Designing a Minibinder Against the Phe32 Loop of an HNH Endonuclease

Our target is an HNH endonuclease from Bacteroidota, possibly one domain of it, and the binder is an 84-residue helical minibinder. The chemical problem is a mixed surface. On one side sits a target loop carrying two neighboring aromatics, Phe32 and Tyr33, with exposed backbone around them. On the other side runs a target helix whose greasy residues, Phe124, Leu128 and Leu131, are interspersed with charged ones: Asp120, Glu127 and Lys130. A binder has to cover the grease without stranding polar groups, and it has to meet the charges with the right partners.

The target sequence: MRKGISAKLKQQIALRANFRCEYCLLPDKVSFYNFHIDHIRSLKHGGSSEVDNLAYCCPDCNHFKGTDIGSYTIDDELVRFFNPRIELWKDNFEIINGLILSKTDIAKVTEQIFKFNDVDRVIFRIELIKLGLY

The starting binder: MKTAKDVLEMIKNPPKGGKLLFLLALVMAEQNEVDEEIIDEAIDTVILQEGGDPNDPKLKERFREVVLYFIEQSLKEKERKENQ

The predicted pose of the binder on its target:
Amino acid sequence: MRKGISAKLKQQIALRANFRCEYCLLPDKVSFYNFHIDHIRSLKHGGSSEVDNLAYCCPDCNHFKGTDIGSYTIDDELVRFFNPRIELWKDNFEIINGLILSKTDIAKVTEQIFKFNDVDRVIFRIELIKLGLY
Amino acid sequence: MKTAKDVLEMIKNPPKGGKLLFLLALVMAEQNEVDEEIIDEAIDTVILQEGGDPNDPKLKERFREVVLYFIEQSLKEKERKENQ
């Protein structure tokens, strides 16, 4: 039972997320690979498998996040990543021409570690916006 | 549109195969030409290049679903612009 997240629970999490990555807002319909159920606080760092610690996550965000739970600002201050269960996306990020701009230190360390604004990701979001898909 | 700096970054970091499949879908929709044999060959090529098994029917079905979805959405957007 503890070894995995059930198919029913995955479906519940996907529906809660409106079928979008809860970090970068990418819709799952445009992804060639399955989205992941991310432990916001990773199991390595003592996170639970309860729904309050789970996020729907695209392959890129899942890959770059790994088991990390935060990072350092340019001023060497340790800051945790954005948590979609307790924070509003719009309070932390803004989308401008395919770029995901960060409004807070939490958003900034998240954006940088998750690589939201790698060139190929920005270009893809620009094209999705043109199609009304992002 | 892309700037010269953006193009330089793409040269340094070429798009992954999935992004190339997206571009293929846009070209096919723009030309009103959907060639399923080209789509299947492109999918096989990208899957193989990314270390997957192009003979895995679930993986091919997923890739085909996404490519056709992009074509469909691109055609709808093209028709919407031409009619409005």

The starting binder presents mostly helices 2 and 4. Leu21, Phe63, Val66, Val67 and Phe70 gather around target Phe32, while Phe22 lies on the target helix against Phe124, Glu127 and Leu131. Two polar contacts frame the loop: binder Glu50 hydrogen-bonds to target Tyr33, and binder Arg62 hydrogen-bonds to the backbone of target Ser31.

Everything here, structures and outcomes alike, is computed; nobody has yet tested any of it at the bench. Each mutant is compared with the template, meaning the best design so far, and an edit is carried forward only when its mutant replaces the template.

1. Introduced into the binder, Leu48→Lys + Phe70→Trp gives a predicted affinity that is badly compromised. The template stays as it is. Residue 48, on helix 3, has no steady target contact before or after. Residue 70, on helix 4, packs on target Val30, Phe32 and Phe124 as Phe, and on the same three as Trp. Arg62 even gains packing on Phe32. So the contacts don't explain the drop; the extra bulk of Trp may fit poorly, but that is only a guess, and Lys48 could share the blame.

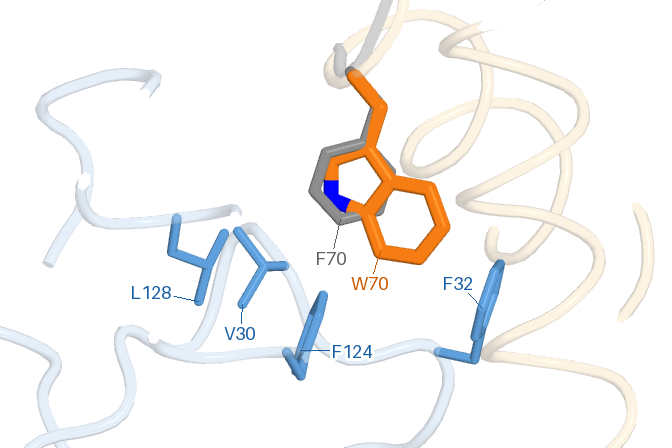
Close-up of Phe70→Trp, with the old side chain in gray, the new one in orange and target residues Val30, Phe32, Phe124 and Leu128 in blue. Here and below, any dashes link polar atoms that lie close in one sampled model; some don't hold up in repeat predictions, and the text doesn't count them.

2. Now we look at Gly18→Leu + Leu26→Arg + Arg64→Lys. Predicted call: essentially no effect on binding, so the template is kept. On helix 2, Gly18 just grazes target Phe32, and Leu18 packs on it properly. Leu26 has only a marginal contact with target Glu127, and Arg26 forms a salt bridge there. Residue 64 has no steady contact either way. Meanwhile Phe22 gives up Glu127 and Leu131 for Phe32, and Phe70 trades Val30 for Leu131. Plausibly these gains and losses cancel.

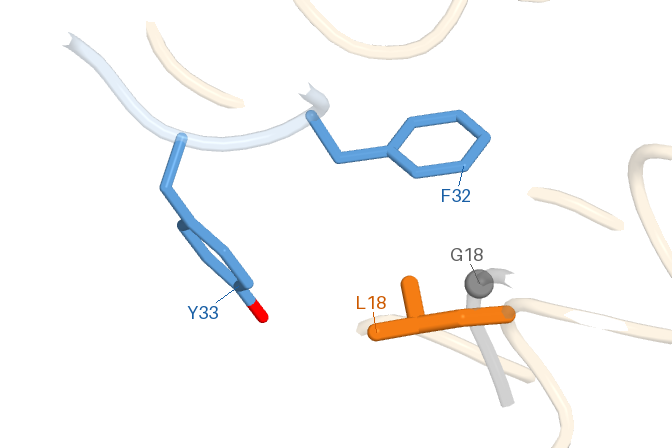
Close-up of Gly18→Leu beside target residues Phe32 and Tyr33.

3. The modeled complex suggests that Met10→Lys + Tyr69→Arg + Ser74→His, versus the template, loosens binding to the target. These edits are not carried forward. Met10, on helix 1, packs on target Ile123, and Lys10 loses that contact. On helix 4, Tyr69 packs on target Lys29, Val30 and Leu133; Arg69 keeps only Lys29, adding a hydrogen bond to its backbone. His74 does pack on Leu131, where Ser74 has little hold, but Glu77 lets go of that same leucine. Phe70 picks up Leu133. A likely reason for the loss is that charged side chains replace two that cover greasy surface, though the three edits can't be separated.

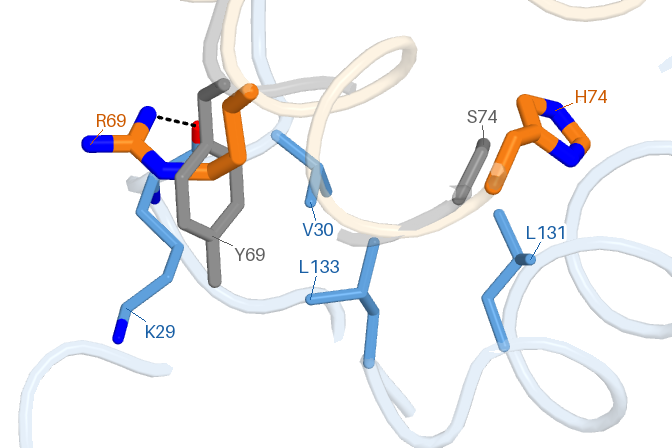
Close-up of Tyr69→Arg and Ser74→His, with target residues Lys29, Val30, Leu131 and Leu133.

4. Effect on predicted affinity, Gly18→Ala + Leu26→Lys: none to speak of. The template stands. Ala18 packs on target Phe32, which Gly18 only brushes, and Lys26 makes a salt bridge with target Glu127, as Arg did at this position. Opposite charges suit each other here, yet the predicted ranking hardly moves. Perhaps a salt bridge at the surface, exposed to water, adds little.

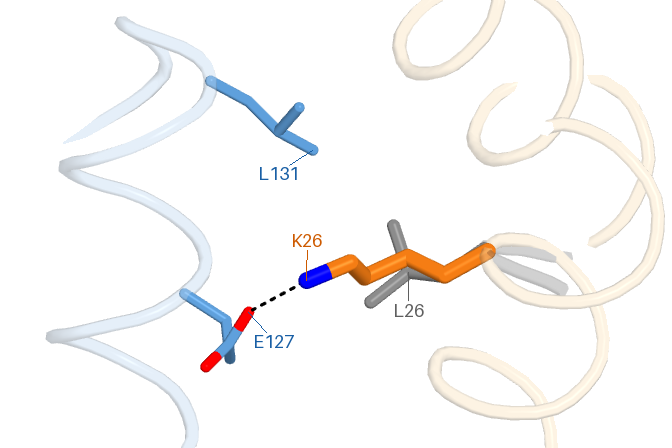
Close-up of Leu26→Lys near target residues Glu127 and Leu131.

5. Introduced into the binder, Phe63→Tyr + Glu77→Tyr gives a predicted affinity that is severely compromised. We return to the template. Both residues sit on helix 4. In the template, Phe63 packs on target Phe32 and Tyr33, and Glu77 packs on target Leu131. For the mutant, the model can't settle on a dependable placement, so its new contacts can't be read. One possibility is that the added hydroxyl at position 63 sits badly among aromatic rings, but the pair doesn't tell us which edit does the harm.

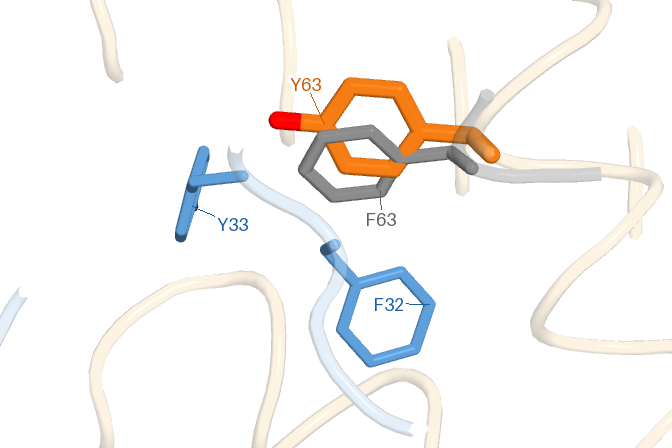
Close-up of Phe63→Tyr against target residues Phe32 and Tyr33.

6. Next on the bench is Gly18→Lys + Phe22→Tyr + Ser74→Gln. Predicted call: binding is enhanced, and this mutant becomes the template. On helix 2, Lys18 packs on target Phe32, presumably through the carbon part of its chain. Tyr22 keeps Phe124 and gains Phe32, while giving up Glu127 and Leu131. On helix 4, Gln74 packs on Leu131, where Ser74 hardly reaches. Phe70 shifts from Phe32 to Leu128. A fair inference is that Tyr keeps the aromatic ring while adding polarity that suits a mixed surface, but the gain belongs to the three edits together.

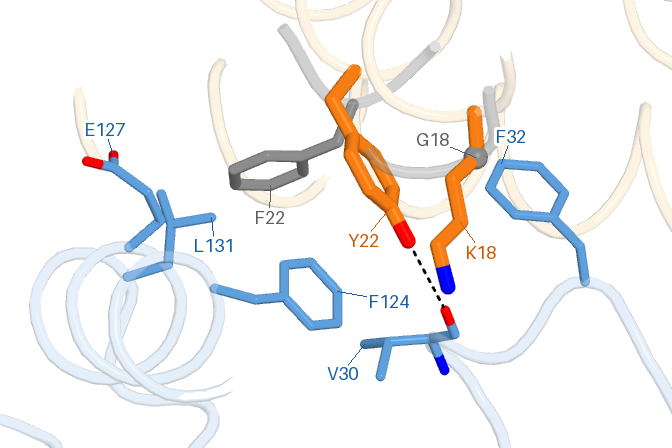
Close-up of Phe22→Tyr and Gly18→Lys, with target residues Val30, Phe32, Phe124, Glu127 and Leu131.

7. The modeled complex suggests that Leu21→Val + Tyr22→Val + Arg62→Ser, versus the template, greatly loosens binding to the target. The edits are dropped. Leu21 packs on target Phe32; Tyr22 packs on Phe32 and Phe124; Arg62, on helix 4, now hydrogen-bonds to the target's backbone at both Asp28 and Ser31. The mutant's position on the target is too uncertain to read. All three replacements are shorter, so the likely cost is reach, with the ring and the positive charge lost as well.

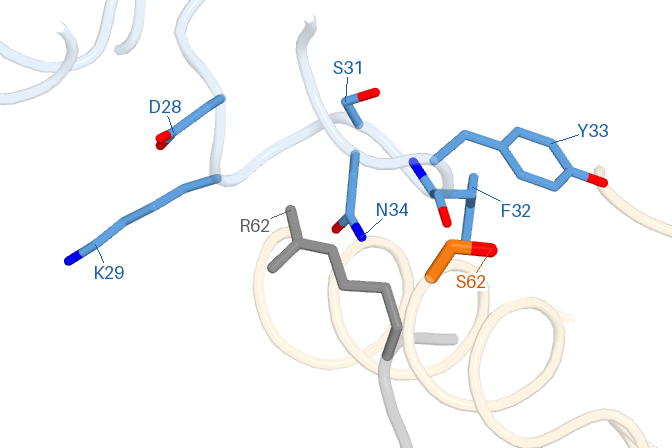
Close-up of Arg62→Ser, the mutant laid onto the earlier design's pose, with target residues Asp28, Lys29, Ser31, Phe32, Tyr33 and Asn34.

8. Effect on predicted affinity, Arg62→Lys + Phe63→Leu + Tyr69→Trp: strongly detrimental. The template is unchanged. Here Arg62 holds the backbone of Asp28 and Ser31, Phe63 covers Phe32 and Tyr33, and Tyr69 covers Lys29, Val30 and Leu133. No trustworthy arrangement emerges for the mutant. Lys62 keeps the charge and Leu63 keeps the grease, so neither property alone appears to be enough; the loss of the aromatic ring at 63 is a reasonable suspect, unproven in this company.

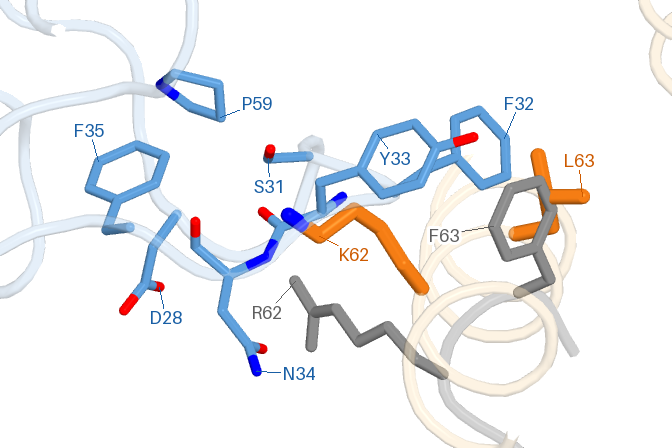
Close-up of Arg62→Lys and Phe63→Leu, the mutant laid onto the earlier design's pose, with target residues Asp28, Ser31, Phe32, Tyr33, Asn34, Phe35 and Pro59.

9. Introduced into the binder, Lys18→Arg + Glu50→Val + Glu77→Lys gives a predicted affinity that is heavily compromised. Nothing is carried forward. Lys18 packs on target Phe32, Glu50 on helix 3 hydrogen-bonds to target Tyr33, and Glu77 packs on Leu131. The model gives no reliable pose for the mutant. The plainest suspect is Val50, whose side chain can't hydrogen-bond to Tyr33 at all, but the other two edits remain in play.

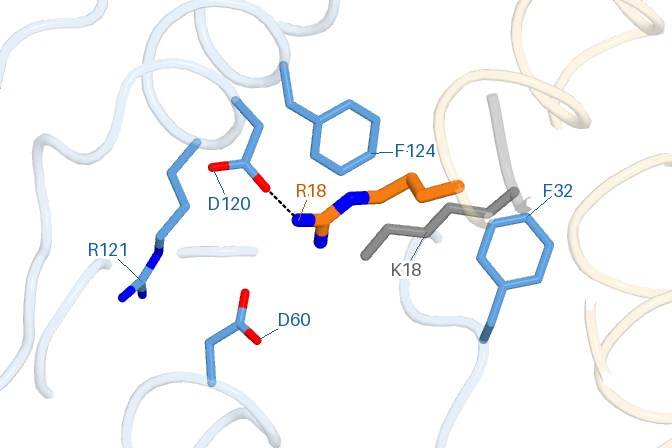
Close-up of Lys18→Arg, with target residues Phe32, Asp60, Asp120, Arg121 and Phe124.

10. Turn now to Arg62→Ile + Phe63→Arg. Predicted call: binding is sharply reduced, and the template holds. The edits remove the charged side chain that hydrogen-bonds to the backbone of target Asp28 and Ser31, and put a charge where Phe63 packs on Phe32 and Tyr33. Again the mutant's placement is not dependable. The inference is simple: grease now sits where the template has a polar contact, and charge where it has an aromatic one.

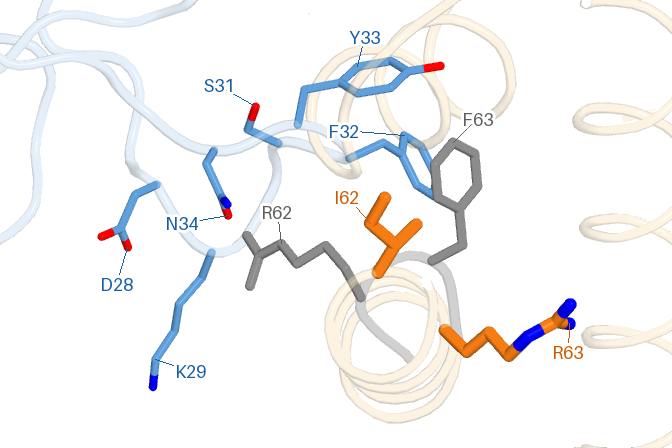
Close-up of Arg62→Ile and Phe63→Arg, the mutant laid onto the earlier design's pose, with target residues Asp28, Lys29, Ser31, Phe32, Tyr33 and Asn34.

11. The modeled complex suggests that Leu59→Val + Val67→Phe, versus the template, loosens binding to the target. The template remains. Both positions are on helix 4. Leu59 packs on target Tyr33, and the shorter Val59 loses it. Val67 packs on target Phe32, yet the larger Phe67 only skims it. Lys19 gains packing on Asp120 and Val66 gains Ser31, apparently too little to compensate. Size seems to matter at both places: too small at 59, too large at 67.

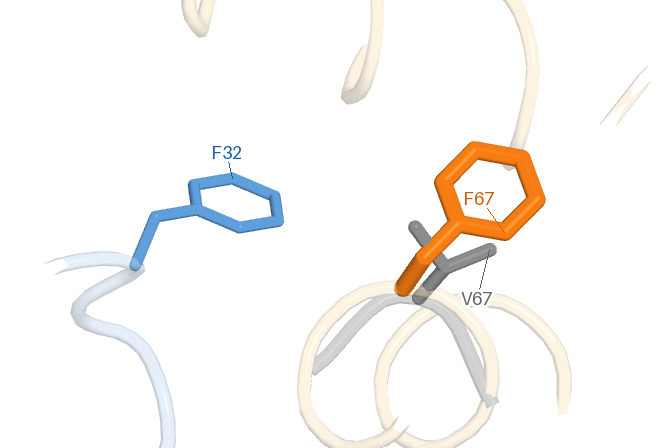
Close-up of Val67→Phe against target residue Phe32.

12. Effect on predicted affinity, Leu21→Ile + Glu50→Asp + Phe70→Ile: strongly detrimental. We keep the template. Ile21 still packs on target Phe32, and Asp50 still hydrogen-bonds to Tyr33. The visible change is at 70, where Phe packs on Val30, Phe124, Leu128 and Leu131 and Ile retains only Val30. The smaller side chain, lacking a ring, probably can't cover that patch, though the two quieter edits aren't cleared.

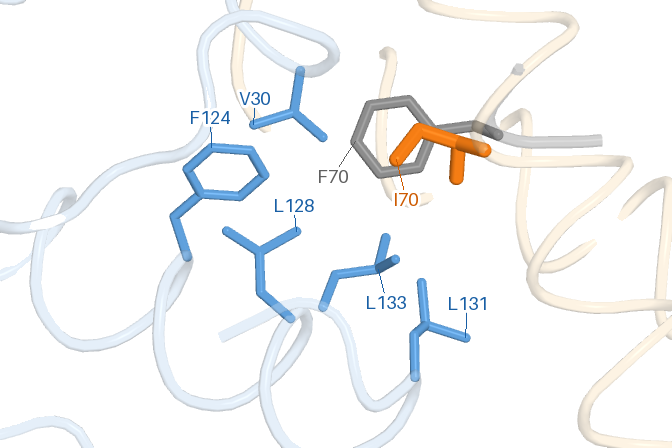
Close-up of Phe70→Ile, with target residues Val30, Phe124, Leu128, Leu131 and Leu133.

13. Introduced into the binder, Pro14→Gly + Glu77→Tyr gives a predicted affinity that is improved, and this mutant takes over as the template. Residue 14 lies in a loop and has no steady target contact before or after. At 77, Glu packs on target Leu131, while Tyr packs on both Lys130 and Leu131; nearby, Gln74 gains a hydrogen bond to Glu127. An aromatic ring plausibly suits a leucine beside the carbon chain of a lysine. Still, the pair shares the credit. Tyr77 also appeared alongside Phe63→Tyr in a failing mutant, which turns suspicion toward residue 63 there, though the backgrounds differ.

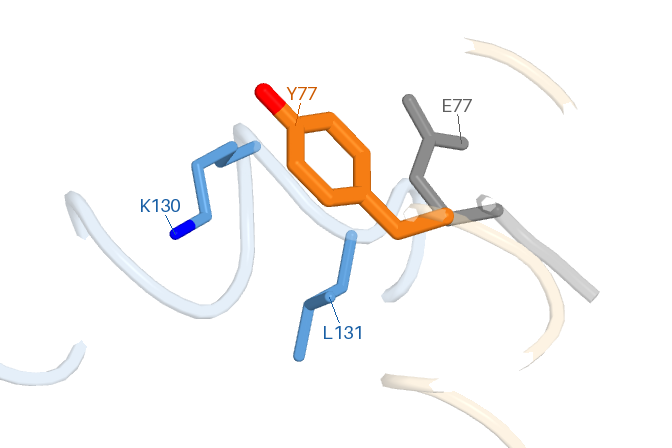
Close-up of Glu77→Tyr, with target residues Lys130 and Leu131.

14. Consider Lys19→Arg + Arg80→His. Predicted call: no real change to binding, so the template stays. On helix 2, Lys19 packs on target Asp120 and forms a salt bridge with it, and Arg19 does the same. Arg80, near the end of helix 4, has only slight contact with Lys130 and Leu131, and His80 has none that is steady. Swapping one positive charge for another is naturally a mild edit.

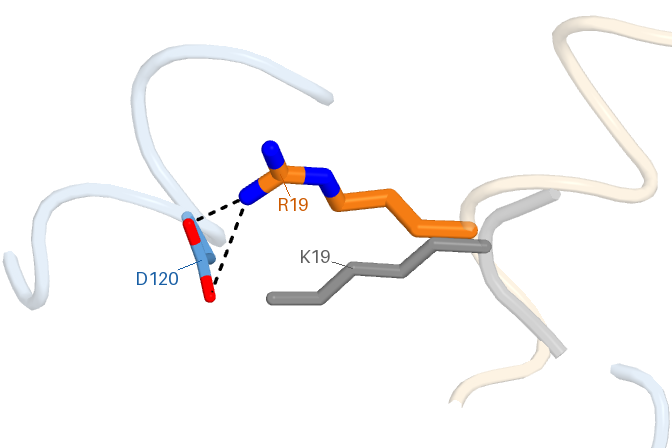
Close-up of Lys19→Arg beside target residue Asp120.

15. The modeled complex suggests that Tyr22→Val + Phe63→Met + Tyr69→Trp, versus the template, greatly loosens binding to the target. None of it is kept. Tyr22 now hydrogen-bonds to the backbone of target Val30 as well as packing on Phe32 and Phe124; Phe63 packs on Phe32 and Tyr33; Tyr69 packs on Lys29, Val30 and Leu133. The mutant's own pose can't be trusted. Val22 has neither ring nor polar group, a likely part of the loss, but two other contact residues change with it.

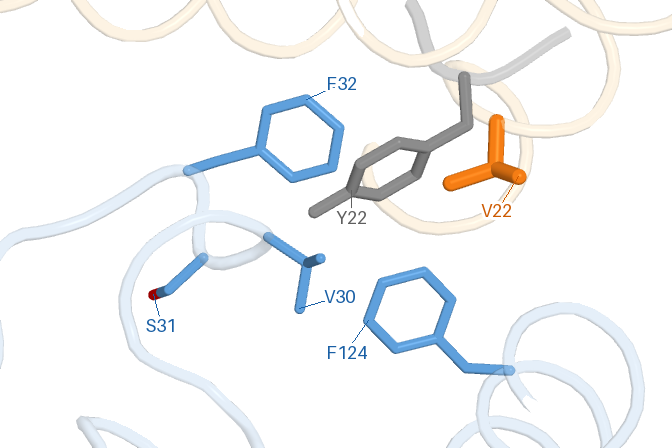
Close-up of Tyr22→Val, with target residues Val30, Ser31, Phe32 and Phe124.

16. Effect on predicted affinity, Lys18→Tyr + Phe63→Tyr: strongly detrimental. The template holds. Lys18 packs on target Phe32 and Tyr33, whereas Tyr18 keeps only Tyr33. Phe63 packs on the same two, whereas Tyr63 keeps only Phe32. Leu59 also loses Tyr33. The loop's aromatic pair is less well covered, perhaps because the new hydroxyl at 63 is unwelcome or the ring at 18 too bulky.

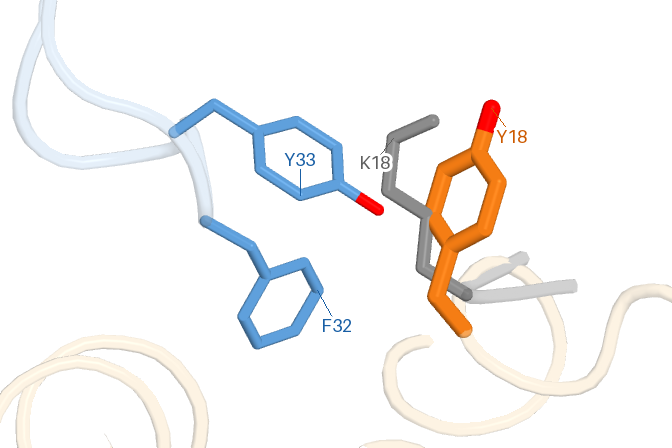
Close-up of Lys18→Tyr, with target residues Phe32 and Tyr33.

17. Introduced into the binder, Arg62→Glu + Tyr77→Leu gives a predicted affinity that is severely compromised. The template is untouched. The binder moves to a different pose: Glu62 loses the hydrogen bonds to the backbone of target Asp28 and Ser31, and Leu77 loses Lys130 and Leu131. Reversing the charge at 62, close to acidic Asp28, is the likeliest problem, but the pair leaves it unproven.

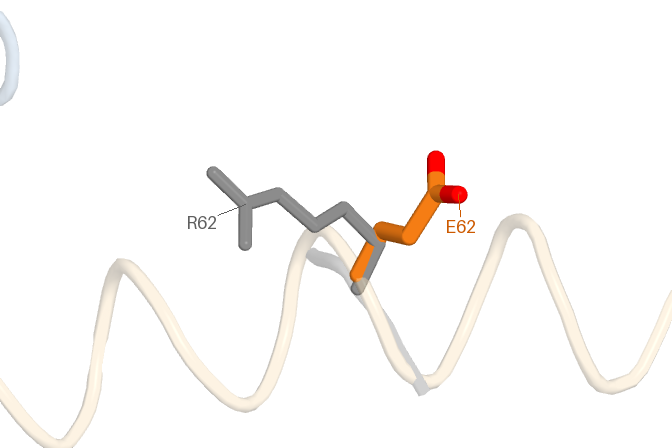
Close-up of Arg62→Glu, the old binder laid onto the new pose, with no target residue close enough to be drawn.

18. Here we take Glu50→His + Phe70→Ala + Gln73→Thr. Predicted call: binding is sharply reduced, and the template stays. Glu50 hydrogen-bonds to and packs on target Tyr33, Phe70 packs on Val30, Phe124 and Leu131, and Gln73 on helix 4 packs on Leu133. The mutant has no pose firm enough to interpret. Ala70 strips away nearly all of a large greasy side chain, which is probably costly, but the other two edits could also contribute.

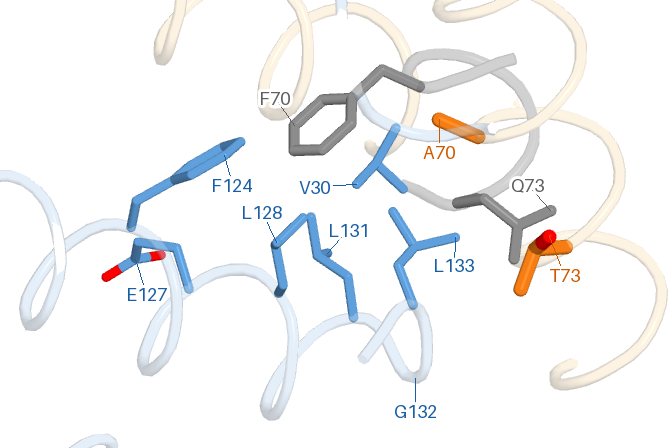
Close-up of Phe70→Ala and Gln73→Thr, with target residues Val30, Phe124, Glu127, Leu128, Leu131, Gly132 and Leu133.

The best design is therefore the mutant carrying Pro14→Gly and Glu77→Tyr on top of Gly18→Lys, Phe22→Tyr and Ser74→Gln. It is predicted to bind far better than the starting binder, with a confident modeled interface.

The final binder: MKTAKDVLEMIKNGPKGKKLLYLLALVMAEQNEVDEEIIDEAIDTVILQEGGDPNDPKLKERFREVVLYFIEQQLKYKERKENQ

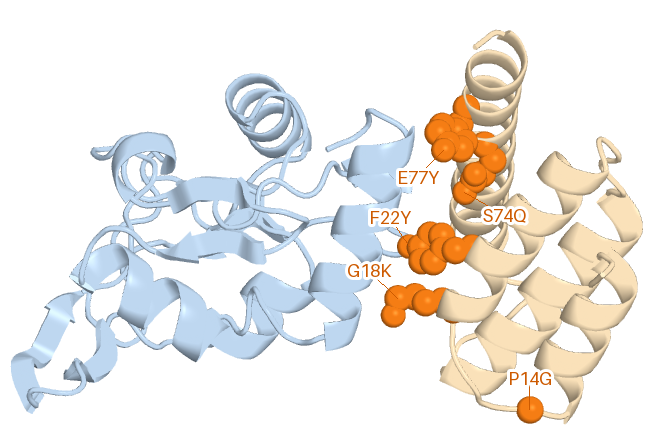
The whole final complex, target in pale blue and binder in pale orange, with the side chains that differ from the start shown as orange spheres.

So what does this target want? The predictions favor an aromatic, greasy core on helix 4. Phe63 covers Phe32 and Tyr33, and every mutant that replaces it, with Tyr, Leu, Met or Arg, falls far behind. Phe70 covers Val30 and the target helix, and Trp, Ile and Ala all appear in mutants that fare badly. Each of those changes came with others, so these are strong patterns rather than isolated proofs.

Around that core the predictions favor polar contacts. Arg62 belongs beside the backbone of Asp28 and Ser31; Ser, Lys, Ile and Glu all come with large losses. Glu50 belongs beside Tyr33, although keeping its hydrogen bond with Asp does not rescue a mutant that also changes residues 21 and 70. A positive charge at 19 suits Asp120, as Lys or Arg.

At the edges, Tyr22 and Tyr77 are favored, each pairing a ring with some polarity, along with Lys18 and Gln74. Position 18 tolerates Leu or Ala without clear gain. A salt bridge from 26 to Glu127 looks harmless but brings no visible benefit. Leu59 and Val67 seem sensitive to size, and Tyr69 is best left alone, since mutants with Arg or Trp there do worse.

What to avoid, then, is charge in the aromatic pocket, shortened side chains where reach matters, and the assumption that a preserved contact means preserved affinity. The Trp70 mutant keeps its listed contacts and is still predicted to bind far more weakly.